# Substitutions in a minibinder against nuclear transport factor 2

This site on nuclear transport factor 2 poses a mixed chemical problem. Its strands display aromatic and aliphatic side chains, while nearby loops carry charges and polar groups. A binder has to cover the oily surface without leaving those polar groups stripped of water and without partners.

Target sequence: MAANFQEVASQFVPFYYNTFDTNREGLASLYRDTSMLTYESASVMGVAAIVDKLTNLSFQNVKHETNTIDPMPGFGDSGVLIQVTGFIIVDGDEAQPFKFAQTFHLVQEPGTGSFYVSHDIFKLIF

Starting binder, 66 residues: QNVDFTAEEERALSLIRRKYQRLIRAARRRGDAALAREYRRRYKEKARTFLKGFFGYTDDEVSFLQ

All structures and binding outcomes here are computed predictions, not measurements.

The binder meets the target with two helices. Helix 1 lies against target Phe126, while helix 2 crosses target Val90, Phe98 and Leu124. Each step makes one or more substitutions in the running best, initially the starting binder.

## Step 1: F54D

Binder Phe54, on helix 2, nestles among target Phe59, Ile88, Val90, Phe98 and Leu124. With aspartate in its place, predicted binding is reduced. The variant has no reliable bound arrangement, probably because a short, charged side chain covers little of this patch and is costly to remove from water.

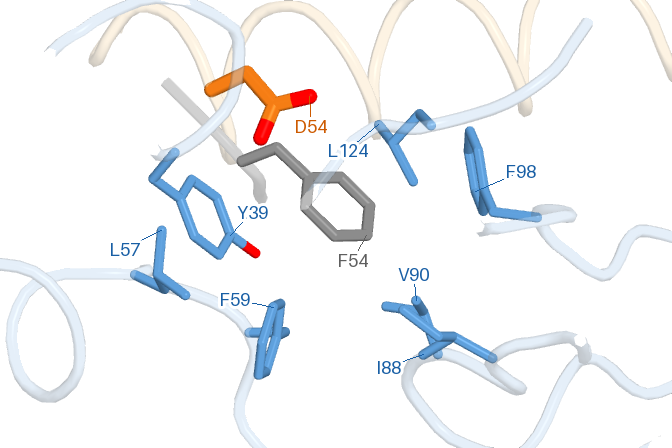
F54D is laid onto the earlier design's pose, with the old side chain gray, the new one orange, and target residues including Phe59, Ile88 and Phe98 blue. These views use one predicted model apiece and draw its polar contacts as dashes; a bond that most other predictions lack is treated as absent in the text.

## Step 2: A47V

Binder Ala47, on helix 2, makes no lasting contact with the target. Valine leaves predicted binding essentially unchanged. It finds no steady partner either, which likely explains the indifference, and alanine stays.

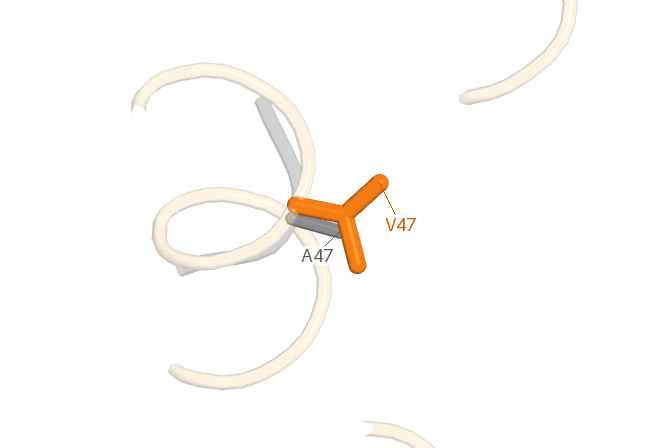
A47V is shown with no target residue near enough to draw.

## Step 3: A12I/I16V/T49W

On binder helix 1, Ala12 and Ile16 touch target Phe126, while Thr49 on helix 2 rests against target Val90 and Phe98. Together, the substitutions reduce predicted binding, and the binder cannot be placed with confidence. Tryptophan may be too bulky, but reshaping the surface against target Phe126 could matter as much.

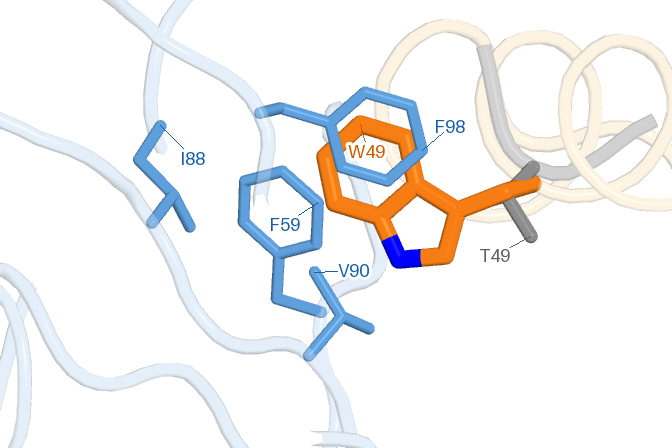
T49W is shown with target Phe59, Ile88, Val90 and Phe98.

## Step 4: E8M

Binder Glu8, on helix 1, touches target Ser41 and forms a salt bridge with target Lys123. Predicted binding is reduced with methionine, and no dependable complex emerges. Methionine has similar reach but no charge, so the lost ion pair is the likely cause.

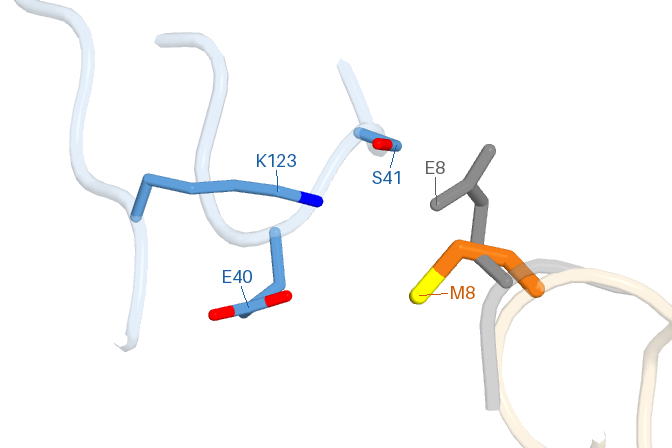
E8M is shown with target Glu40, Ser41 and Lys123.

## Step 5: E45F/F54Y/F55Y

On binder helix 2, Glu45 sits near the like charge of target Asp93, Phe54 occupies the hydrophobic patch, and Phe55 leans on target Glu40. This combination reduces predicted binding and leaves the binder's position uncertain. Burying a tyrosine hydroxyl at position 54 could be costly, though the three effects cannot be separated.

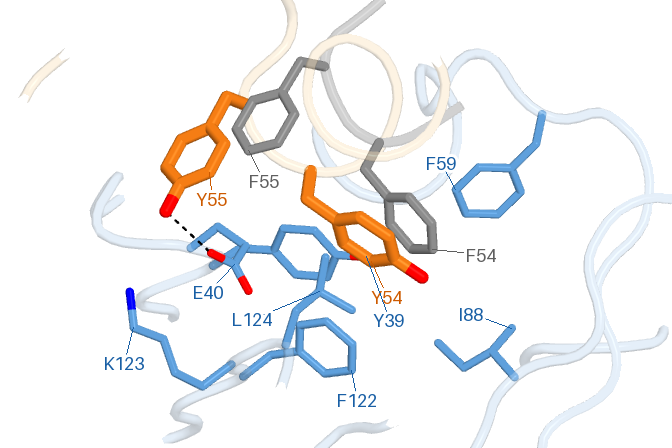
F54Y/F55Y is shown with target residues including Tyr39, Glu40, Ile88 and Leu124.

## Step 6: L15Y/F50Y/G53V

Binder Leu15, on helix 1, touches target Phe126. On helix 2, Phe50 lies against target Phe98, Leu124 and Phe126, and Gly53 shares a backbone hydrogen bond with target Ser58. Predicted binding is improved, making this variant the running best.

Both tyrosines keep their predecessors' contacts. Binder Val53 retains the hydrogen bond and also reaches target Phe59 and Val90, while binder Phe54 loses touch with Phe59. Valine plausibly covers oily surface that glycine leaves open, but none of the three is tested alone.

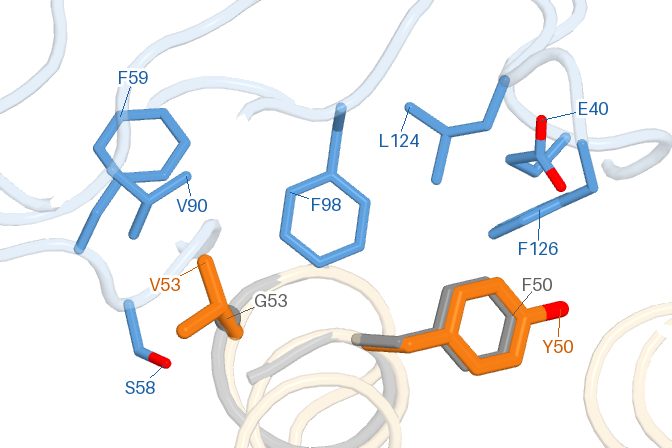
F50Y/G53V is shown with target residues including Phe59, Val90, Phe98 and Phe126.

## Step 7: F54M

Binder Phe54 now contacts target Tyr39, Ile88, Val90, Phe98 and Leu124. Methionine greatly reduces predicted binding, with no trustworthy placement of the binder. Hydrophobicity alone seems insufficient here: a flexible chain probably cannot fill the space as a broad, rigid ring does.

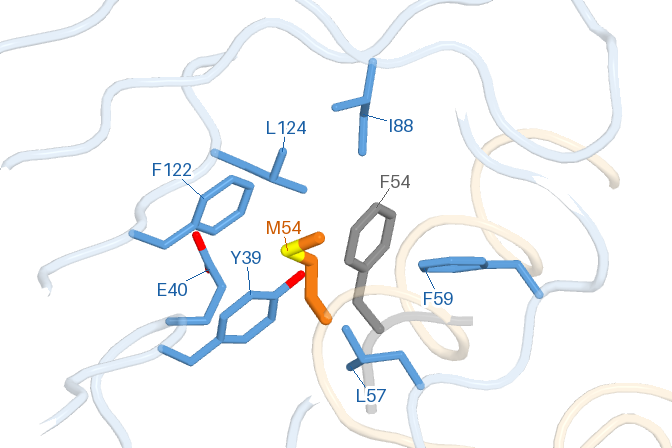
F54M is shown with target residues including Tyr39, Ile88 and Leu124.

## Step 8: K46L

Binder Lys46, on helix 2, runs along target Gln96 and Phe98 and hydrogen-bonds to the backbone of target Pro97. With leucine, predicted binding is reduced and the bound geometry becomes doubtful. Lysine likely does two jobs, packing with its carbon chain and donating a hydrogen bond from its tip. Leucine cannot do the second.

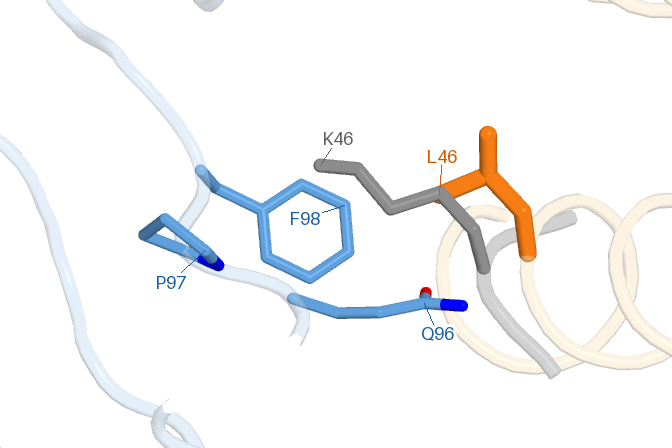
K46L is shown with target Gln96, Pro97 and Phe98.

## Step 9: R42S

Binder Arg42, on helix 2, rests against target Gln96. Shortening it to serine reduces predicted binding. No convincing complex is available to inspect, but serine is probably too short to reach this target loop.

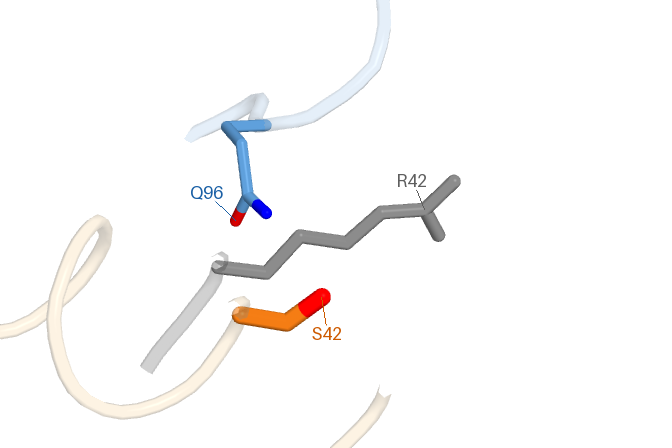
R42S is shown with target Gln96.

## Step 10: E45R

Binder Glu45 holds its negative charge close to target Asp93. Reversing that charge improves predicted binding, and the substitution is carried forward. Arg45 lies against the aspartate and forms a salt bridge with it, so a likely repulsion gives way to an attraction.

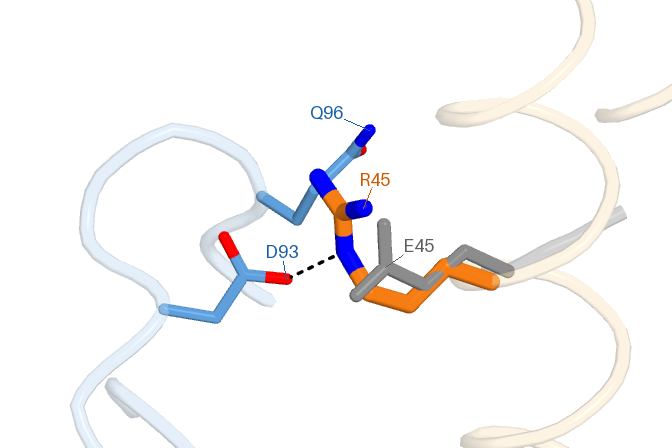
E45R is shown with target Asp93 and Gln96.

## Step 11: F5L

Phe5 sits in a binder loop with no consistent target contact. Predicted binding is about the same with leucine, which is not kept. It does not engage the target either, suggesting that this position contributes little to the interface.

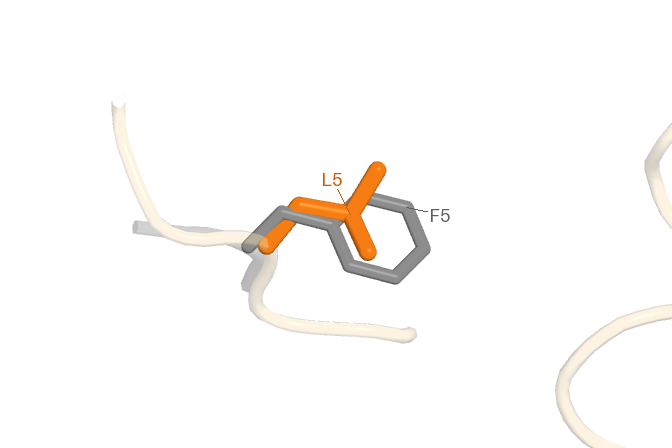
F5L is shown with no target residue within drawing range.

## Step 12: Y50T

Binder Tyr50 spans target Phe98, Leu124 and Phe126. Threonine reduces predicted binding. Of those partners it reaches only Phe126, and although binder Phe54 gains a contact with target Phe122, this apparently cannot make up for the missing ring.

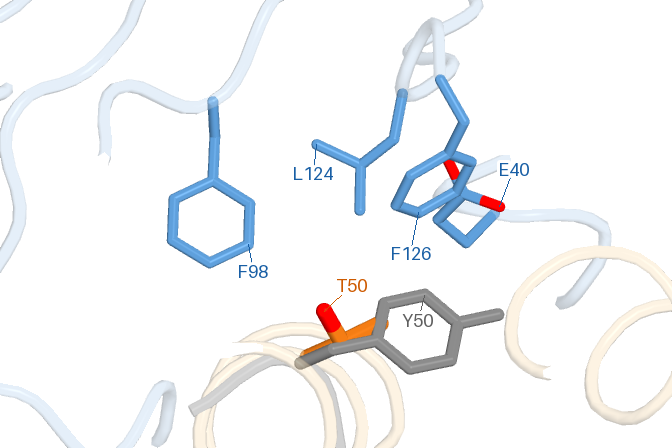
Y50T is shown with target Glu40, Phe98, Leu124 and Phe126.

## Step 13: Y20L/K46W/T49W

Binder Tyr20, on helix 1, hydrogen-bonds to target Gln96. Binder Lys46 engages target Gln96, Pro97 and Phe98, and binder Thr49 touches target Val90 and Phe98. Predicted binding is sharply reduced, with no credible docking arrangement. Two tryptophans a helical turn apart may crowd the interface, and the original hydrogen bonds are probably lost, but no single substitution can be blamed.

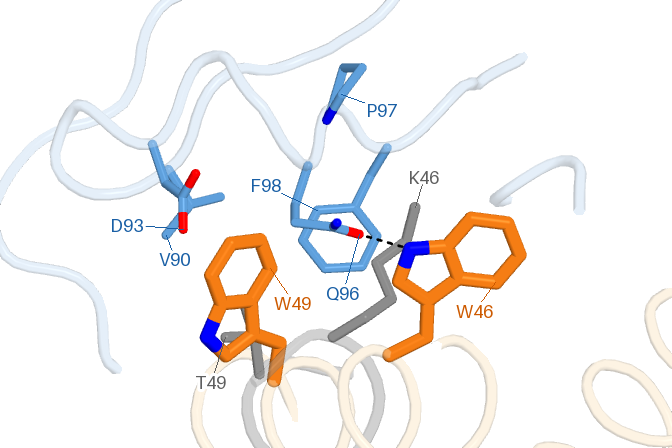
K46W/T49W is shown with target Val90, Asp93, Gln96, Pro97 and Phe98.

## Step 14: E8N/Y15W/Y50F

Binder Glu8 pairs with target Lys123 and hydrogen-bonds to target Ser41, close to the like charge of target Glu40. Binder Tyr15 touches target Phe126, and binder Tyr50 covers target Phe98, Leu124 and Phe126. A large reduction in predicted binding follows, and the new contacts cannot be assigned reliably. Losing the salt bridge would fit step 4, though the larger ring at 15 or the missing hydroxyl at 50 may contribute.

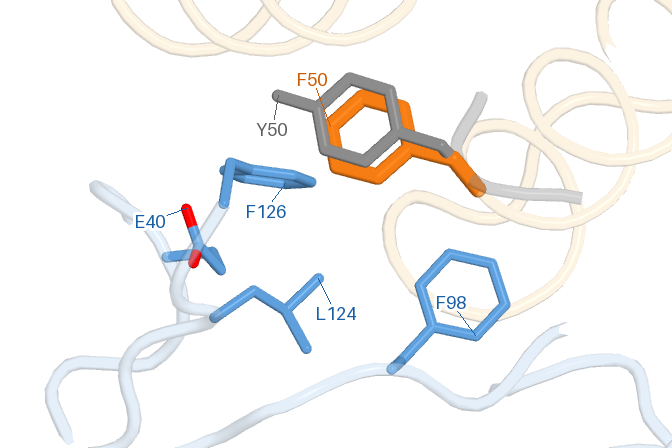
Y50F is shown with target Glu40, Phe98, Leu124 and Phe126.

## Step 15: V53Y

Binder Val53 touches target Phe59 and Val90 and makes a backbone hydrogen bond with target Ser58. With tyrosine, predicted binding is greatly reduced.

Tyr53 keeps those interactions and adds packing and a hydrogen bond with target Asp91. Elsewhere, however, binder Glu8 and Tyr20 lose their respective hydrogen bonds to target Ser41 and Gln96, and binder Phe54 parts from target Val90. The large ring may shift the whole binder, making a local gain at a wider cost.

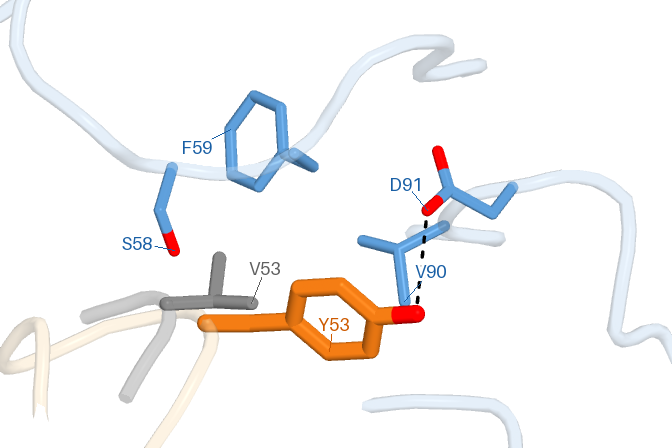
V53Y is shown with target Ser58, Phe59, Val90 and Asp91.

## Step 16: F55L

Binder Phe55 lies against target Glu40. Leucine greatly improves predicted binding and joins the running best.

Leu55 touches the same glutamate, but its neighbor Phe54 gains contacts with target Phe59 and Phe122, while binder Lys52 loses a backbone hydrogen bond to target Ser58. The smaller side chain may let the adjacent ring settle more fully into the hydrophobic patch.

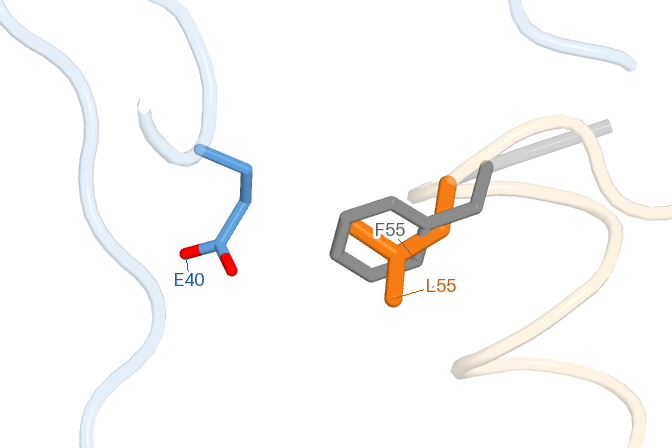
F55L is shown with target Glu40.

## Step 17: Y20F

Binder Tyr20 hydrogen-bonds to target Gln96. Removing its hydroxyl leaves predicted binding roughly unchanged. Phenylalanine only grazes the glutamine, and binder Val53 loses a packing contact with target Ser58. The hydrogen bond seems to add little, perhaps because water can replace it. Tyrosine stays.

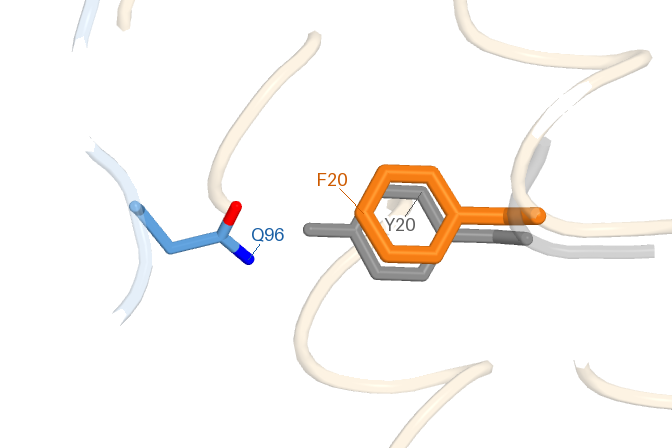
Y20F is shown with target Gln96.

## The final design

The best design overall carries L15Y/E45R/F50Y/G53V/F55L. Its predicted binding is greatly improved over the start, and its interface is modelled with confidence.

Final sequence: QNVDFTAEEERALSYIRRKYQRLIRAARRRGDAALAREYRRRYKRKARTYLKVFLGYTDDEVSFLQ

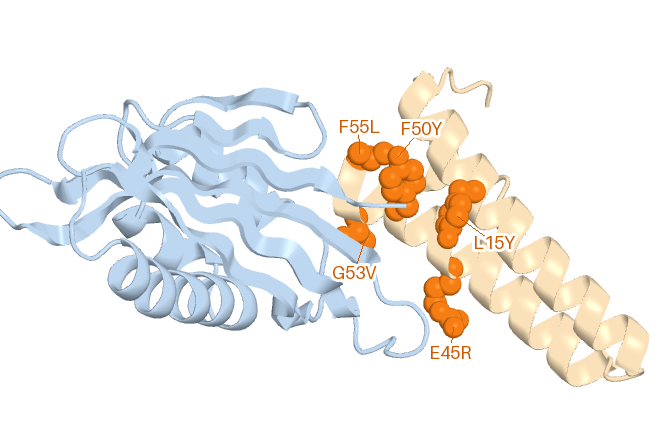
The whole final complex is shown with the target pale blue, the binder pale orange, and side chains that differ from the start as orange spheres.

## What this target wants from a binder

The predictions favor a closely fitted hydrophobic center. Binder position 54 prefers phenylalanine, set among target Tyr39, Phe59, Ile88, Val90, Phe98, Phe122 and Leu124, with modestly sized neighbors: valine at 53 and leucine at 55. An aromatic ring at binder position 50 bridges target Phe98, Leu124 and Phe126, and binder Ala12, Tyr15 and Ile16 also cover that last residue.

Around this center, the predictions favor complementary charges and long polar side chains: binder Glu8 for target Lys123, binder Arg45 for target Asp93, and binder Arg42 and Lys46 along the target's Gln96–Pro97 loop. Binder positions 5, 20 and 47 tolerate the conservative substitutions tried.

They disfavor aspartate or methionine at binder position 54, a small side chain at 50, a large ring at 53, and an acid facing target Asp93. Tryptophan in place of binder Thr49 is also suspect, although it appears only alongside other substitutions.